Shaping a Minibinder Against a Bacterial Thioredoxin

A tryptophan, just ahead of the Cys-Gly-Pro-Cys motif, was the landmark of the site on the target, a thioredoxin from Bacillota. A 77-residue minibinder against this site was mutated in steps, each made on the running best and compared with it. Nothing was measured at the bench: all structures, contacts and effects on binding were predicted by computation.

Target sequence: MAITNVTDQNFAKETAEGLVLADFWAPWCGPCKMIAPVLEEIDGEMEDKVQIVKLDVDENQETAGKYGVMSIPTLLLFKDGNVVDQVIGFQPKEALVDLINKHA

Starting binder sequence: NYEEGRRLVKTAATTVRNNVEWYRELGEVPSNEELRRLIKRMVRYFKREFKILGVSDELVREFDRMIREMKREFGLD

In silico complex, binder last:
């Protein structure tokens, strides 16, 4: 399944099952632009292991507040609806792949 | 609590600074007017988060000071 944009209204549903990597980003966030191509690569290579979702926190602040996400970019890894790991700030592809495989 | 609020404020101010540095040093160079608008959006975002998370007015004023000092450093005040 391709990378999915989610909102405050469907975030819980879209992260409820399986392994889901949630990218918390904003249009004003320069470093967030560096993560986008890395996520596309991971989606193409690991589609059978992880679903990637993206939440624009500038337009969807309830979910960011709920998970206490204050640093952007932040990626939260969900397994069956529970946060099991996180990455704060930019990280290279290998770090994200390792994090996904650790919980697969 | 007060210790958690201080951590949140410091994290937010660091995030704003890192984004300004990114635009000035590594990416496309927006005009100072555009950077001021981006900072305003970031500050607005974090102040809404502070309200949601119950950060004290004292700490929000500290955040404002940190942003003003950062803006002076980059010539954006």
């Amino acid at each position: 399944m391709a990378i999915t944009n989610v909102t405050d209204q469907n975030f819980a549903k879209e992260t409820a099952e399986g392994l889901v990597l949630a990218d918390f980003w904003a249009p004003w966030c320069g470093p967030c632009k560096m993560i986008a191509p890395v996520l596309e690569e991971i989606d193409g290579e690991m589609e059978d292991k992880v679903q990637i979702v993206k939440l624009d926190v500038d337009e969807n602040q309830e979910t960011a507040g709920k998970y206490g996400v204050m640093s952007i970019p932040t990626l939260l890894l969900f397994k069956d609806g529970n946060v099991v790991d996180q990455v704060i700030g930019f990280q290279p592809k290998e770090a994200l792949v390792d994090l996904i495989n650790k919980h697969a | 609590n007060y210790e958690e609020g201080r951590r949140l404020v410091k994290t937010a101010a660091t995030t704003v600074r890192n984004n300004v540095e990114w635009y000035r040093e590594l990416g496309e160079v927006p005009s100072n007017e555009e950077l001021r608008r981006l900072i305003k959006r970031m500050v607005r975002y974090f102040k809404r988060e502070f309200k949601i998370l119950g950060v004290s007015d004292e700490l929000v004023r500290e955040f404002d000071r940190m942003i003003r000092e950062m803006k002076r450093e980059f010539g954006l005040d």

The binder met the target with two helices. On helix 1, Leu8 and Thr11 lay against target Met70, Trp22 covered target Gly30, Pro31 and Met34, and Asn19 and Tyr23 made hydrogen bonds to the target backbone. On helix 2, Leu38, Arg41, Met42, Tyr45 and Phe46 surrounded target Trp28, while Phe46, Glu49 and Phe50 touched target Met70.

Step 1 combined Trp22Val with Glu49Tyr and gave a large predicted loss. Valine offered much less surface than the indole that had covered target Gly30, Pro31 and Met34, and tyrosine put a rigid ring where a flexible glutamate had met target Met70. The variant could not be placed reliably on the target, and either mutation may have been responsible.

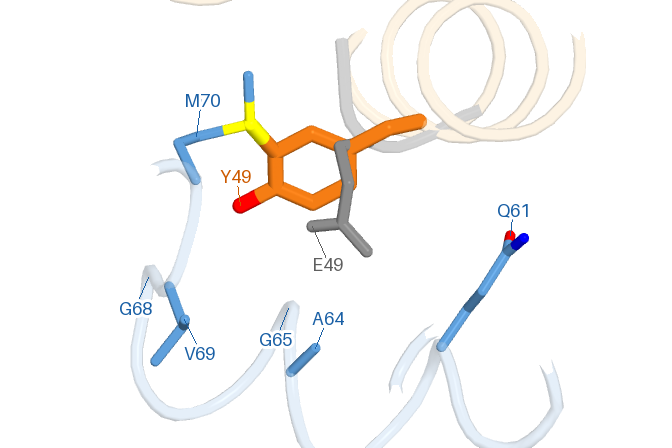
Binder Glu49Tyr is shown with the old side chain in gray, the new one in orange, and target residues including Ala64, Gly65 and Met70 in blue. Each close-up shows one of several predicted models, with close polar atoms joined by dashes; the text follows the consensus of the predictions, so the two can differ.

In step 2, Ala12Asn and Tyr45Thr were predicted to be severely damaging. Ala12, on helix 1, had only grazed target Met70, whereas Tyr45 had rested against target Trp28, Val57 and Gln61. No dependable model of the complex emerged, but a short threonine probably could not span those residues as the ring had.

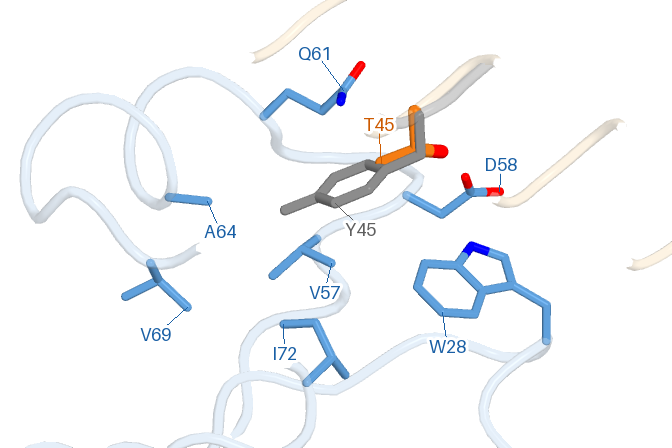
Binder Tyr45Thr is overlaid on the earlier design's pose, beside target Trp28, Val57 and Gln61.

Step 3 introduced Glu49Lys and Ile52Val, and the variant underperformed in silico. Both lay on helix 2: the first reversed a charge next to target Met70, and the second shortened a side chain that had just reached target Gln61 and Gly65. The new binding geometry was uncertain, and the old contacts did not explain the loss.

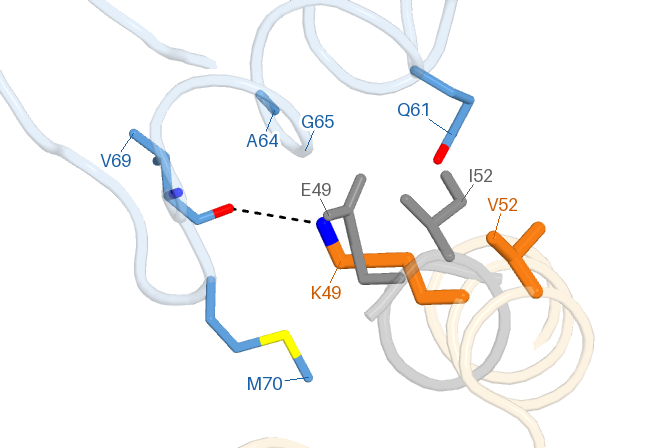
Binder Glu49Lys and Ile52Val appear with target Gln61, Gly65 and Met70.

The mutations of step 4, Leu8Trp, Trp22Ser and Arg48Asn, were predicted to be tolerated, with no clear change. Trp8 touched target Met70 as leucine had. Ser22 kept only the contact with target Pro31, and Asn48 preserved a hydrogen bond to target Gln61 while giving up the one to the backbone of target Asp58. Neither Trp22 nor Arg48 therefore seemed indispensable, although the larger residue at position 8 may have compensated. The starting design remained the running best.

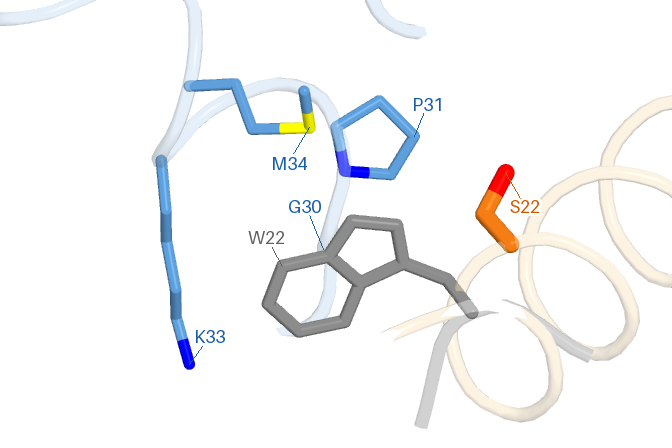
Binder Trp22Ser is shown against target Gly30, Pro31 and Met34.

Step 5 made Arg41Lys, Phe50Glu and Leu53Met, for a predicted loss. Arg41 had lain against target Trp28 and formed a salt bridge with target Asp58, Phe50 had touched target Met70, and Leu53 had sat at the edge of the interface. The variant's contacts could not be established. Phe50Glu was chemically the harshest change, since a carboxylate is costly to bury against methionine, but it was not tested alone.

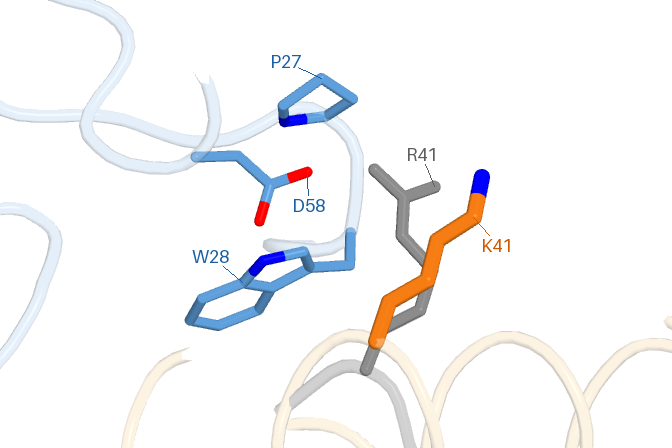
Binder Arg41Lys is drawn with target Pro27, Trp28 and Asp58.

With Asn19Leu, Leu38Trp and Tyr45Leu, step 6 underperformed in silico by a wide margin. A leucine side chain could not reproduce the hydrogen bond from Asn19 to the backbone of target Gly30. The other mutations reshaped the surface around target Trp28, adding bulk at one position and removing a ring at another. Without a trustworthy complex, these effects could not be separated.

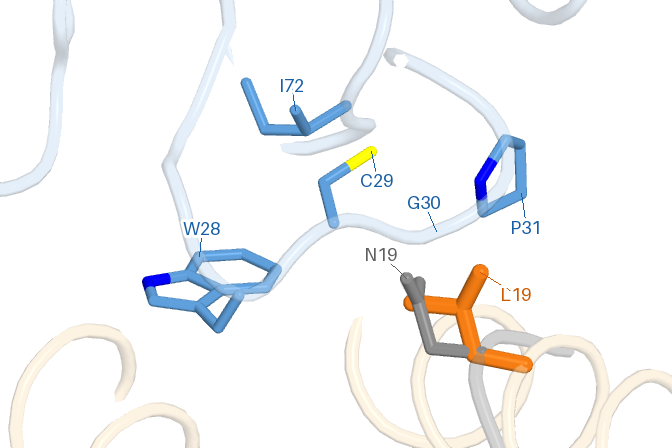
Binder Asn19Leu is superimposed on the earlier design's pose, near target Trp28, Cys29, Gly30 and Pro31.

Step 7 paired Arg41Tyr with Tyr45Ile and was predicted to be damaging. In effect, the aromatic ring moved one turn along helix 2, and the charge that had paired with target Asp58 disappeared. The variant's placement was unresolved, but the result suggested that a ring at position 41 did not substitute for one at position 45.

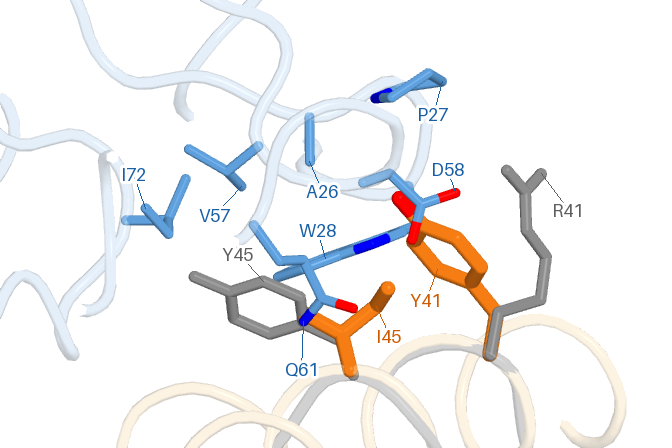
Binder Arg41Tyr and Tyr45Ile are laid onto the earlier design's pose, with target Trp28, Val57, Asp58 and Gln61.

Asn19Trp and Met42Leu, in step 8, produced a large predicted loss. A bulky indole replaced the small amide bonded to target Gly30, and a branched side chain replaced the flexible methionine against target Trp28. Poor steric fit was a plausible cause, though there was no reliable structure in which to check it.

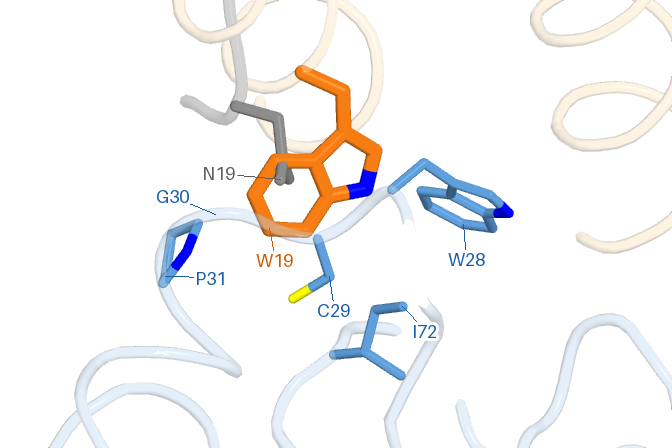
Binder Asn19Trp is shown beside target Trp28, Cys29, Gly30 and Pro31.

Step 9 tested Tyr45Phe and Arg48Glu, which were predicted to be tolerated, leaving the design about level. Phe45 retained the contacts with target Trp28, Val57 and Gln61 and added target Ala64, suggesting that the ring mattered more than its hydroxyl in this background. Glu48 still touched target Gln61 but lacked the arginine's hydrogen bonds. Elsewhere, binder Thr15 gained a hydrogen bond to the backbone of target Met70, and binder Glu49 reached target Ala64. These changes may have offset one another, and neither mutation was kept.

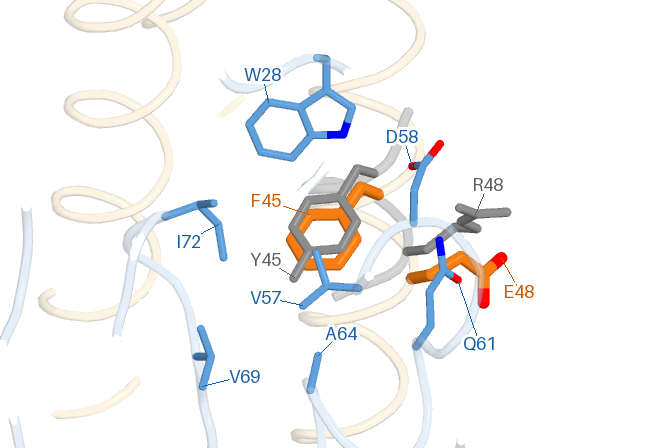
Binder Tyr45Phe and Arg48Glu appear with target Trp28, Val57, Gln61 and Ala64.

In step 10, the variant carrying Asn19Met and Glu49Tyr underperformed in silico. It removed the amide that had bonded to target Gly30 and again set a tyrosine near target Met70, and its orientation on the target was unclear. Glu49Tyr had now appeared in two losses, which cast suspicion on the ring without isolating its effect.

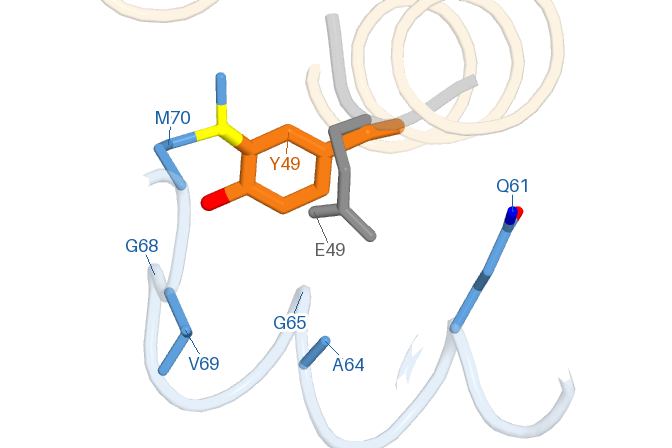
Binder Glu49Tyr is drawn among target Ala64, Gly65, Gly68 and Met70.

Step 11 brought Ala12Ile together with Trp22His, and the predicted loss was large. Isoleucine added branched bulk near target Met70, while histidine offered target Pro31 and Met34 a smaller, more polar ring. No contacts could be assigned with confidence. Because even serine had been tolerated at position 22, crowding at position 12 was a reasonable but unproven explanation.

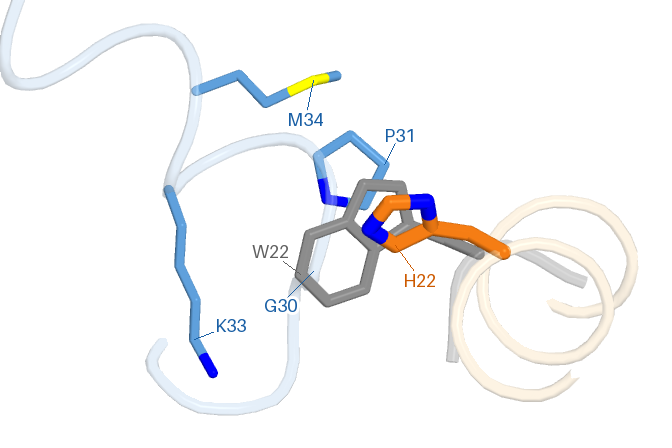
Binder Trp22His is overlaid on the earlier design's pose, facing target Gly30, Pro31 and Met34.

Tyr23Phe and Arg41Ser, the mutations of step 12, were predicted to be strongly damaging. Tyr23 had made a hydrogen bond to the backbone of target Trp28, and phenylalanine lacked the hydroxyl for it. Serine had neither the arginine's length against target Trp28 nor its charge for target Asp58. The complex was too uncertain to show which change mattered.

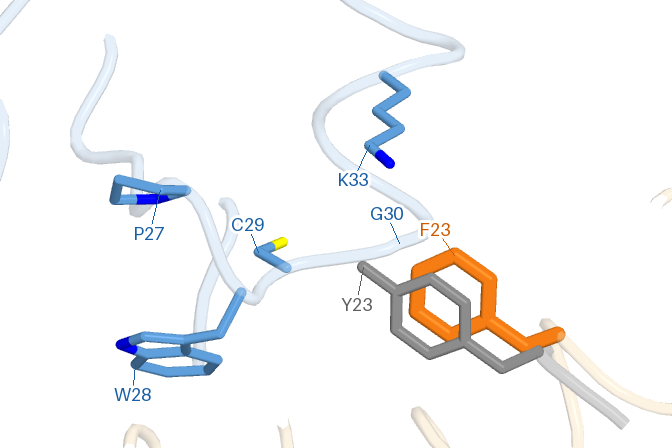
Binder Tyr23Phe is shown with target Pro27, Trp28 and Gly30.

Step 13 combined Asn19Met, Arg41Ala and Glu49Met, and the variant far outperformed the running best in silico. Met19 exchanged the hydrogen bond to target Gly30 for packing against target Trp28, Cys29 and Pro31. Ala41 gave up the salt bridge but still touched target Trp28, and Met49 extended across target Ala64 and Gly65 as well as Met70. Binder Thr15 and Tyr45 gained hydrogen bonds to the backbones of target Met70 and Val69, respectively. Meanwhile, Tyr45 lost its backbone hydrogen bond to target Gln61, and Phe46 lost contact with target Trp28.

Flexible, nonpolar side chains apparently suited these surfaces better than the polar groups they replaced. Yet Asn19Met had also been part of the loss in step 10, so the credit belonged to the combination. All three mutations passed into the new running best.

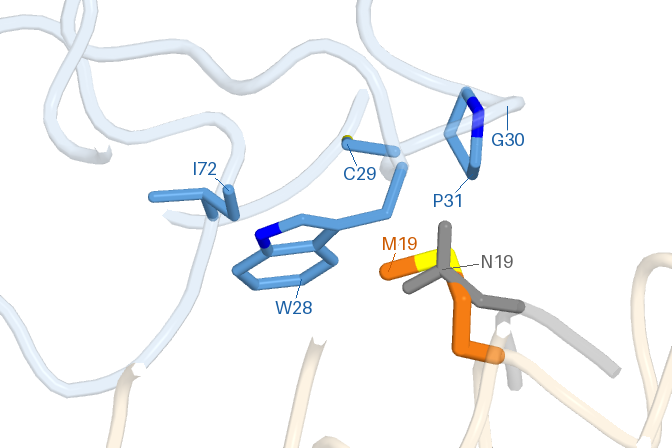
Binder Asn19Met is drawn beside target Trp28, Cys29 and Pro31.

On that background, step 14 introduced Ala41Tyr and Leu53Tyr, with a large predicted loss. Tyr41 touched target Trp28 as alanine had. Where Leu53 had rested on target Gly65, Tyr53 made hydrogen bonds to the backbones of target Gly65 and Gly68. Binder Tyr45 and Met49 also gained contacts, although Ile52 lost its contact with target Gln61. These changes did not account for the size of the loss, a reminder that added contacts need not improve a design. Both mutations were discarded.

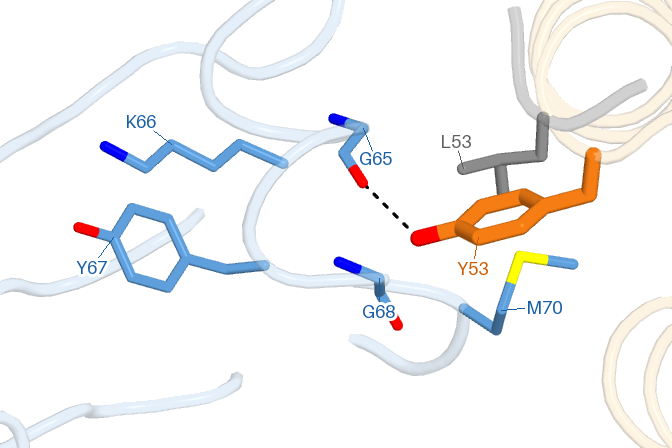
Binder Leu53Tyr appears with target Gly65, Gly68 and Met70.

Step 15 made Leu8Arg and Arg48Ser, which were predicted to be advantageous. Arg8 maintained the contact with target Met70, plausibly using its aliphatic stem while leaving its charge in water. Arg48 had by then only leaned against target Gln61, whereas Ser48 formed a hydrogen bond with it. Binder Tyr45 also reached target Ala64, and Met49 reached target Gln61, perhaps because the smaller neighbor allowed a closer fit. Both mutations were carried forward.

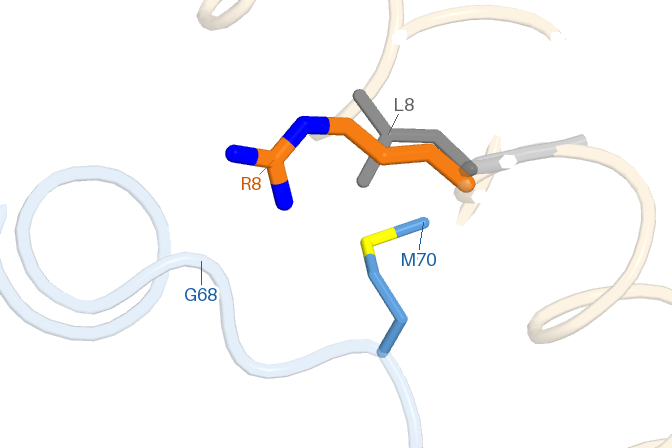
Binder Leu8Arg is shown next to target Gly68 and Met70.

Trp22Phe and Leu38Val followed in step 16 and yielded a predicted gain. Phe22 covered target Gly30, Pro31 and Met34 just as tryptophan had, while Val38 retained only a glancing contact with target Trp28. The smaller ring appeared sufficient for this nonpolar patch, but the contacts alone did not explain the improvement. The pair joined the running best.

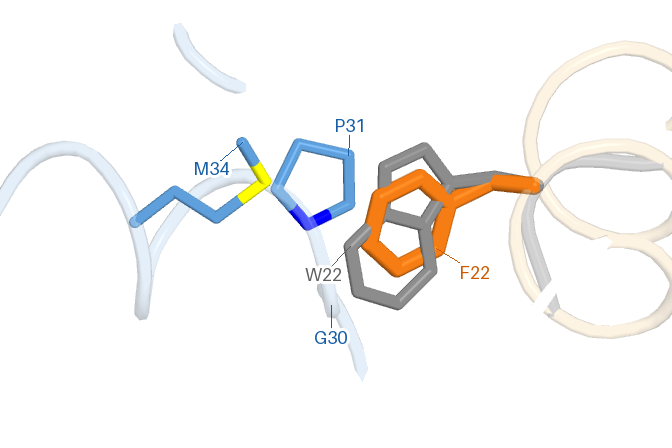
Binder Trp22Phe is drawn against target Gly30, Pro31 and Met34.

In step 17, the variant with Tyr45Val, Met49Thr and Phe50Leu greatly underperformed in silico. Val45 kept target Val57 but lost target Trp28, Ala64 and the hydrogen bond to Val69. Thr49 lost target Gln61 and Ala64 while gaining Gly68, and Leu50 stayed on target Met70. Binder Met19 also parted from target Trp28, and new contacts from binder Ala12, Val38 and Arg44 evidently did not compensate. The short, beta-branched residues probably lacked reach and may also have favored the helix less. None of these mutations was retained.

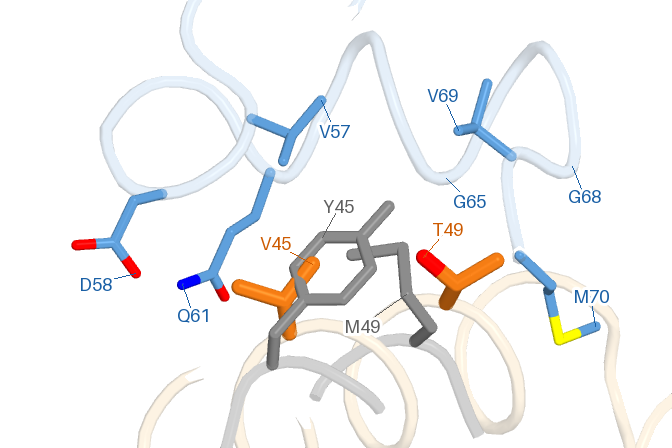
Binder Met49Thr and Tyr45Val appear with target Val57, Gln61, Gly65 and Met70.

The best design overall was thus the product of step 16, carrying Leu8Arg, Asn19Met, Trp22Phe, Leu38Val, Arg41Ala, Arg48Ser and Glu49Met. It far outperformed the starting design in silico, and its interface was predicted with confidence.

Final binder sequence: NYEEGRRRVKTAATTVRNMVEFYRELGEVPSNEELRRVIKAMVRYFKSMFKILGVSDELVREFDRMIREMKREFGLD

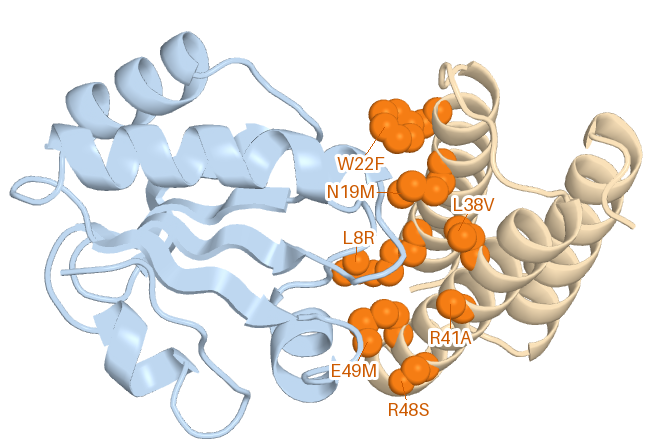
The whole final complex is shown with the target in pale blue, the binder in pale orange, and the side chains that differ from the start as orange spheres.

The predictions favored a binder that covered target Trp28 and Met70 with mostly nonpolar surface and made hydrogen bonds to the nearby backbone. On binder helix 1, this meant methionine at 19 and phenylalanine at 22 around target Pro31, with the hydroxyl-bearing Thr15 and Tyr23 as backbone partners. On helix 2, it meant an aromatic ring at 45, methionines at 42 and 49, and phenylalanines at 46 and 50 against target Met70. Small residues sufficed at binder positions 41 and 48, the salt bridge to target Asp58 was dispensable, and position 8 accepted varied side chains long enough to reach target Met70.

The predictions disfavored every combination that removed the ring at binder position 45, enlarged Ala12, replaced Phe50 or Leu53, or put tyrosine at 41 or 49. Because mutations always came in groups, these preferences applied most securely to the combinations tested.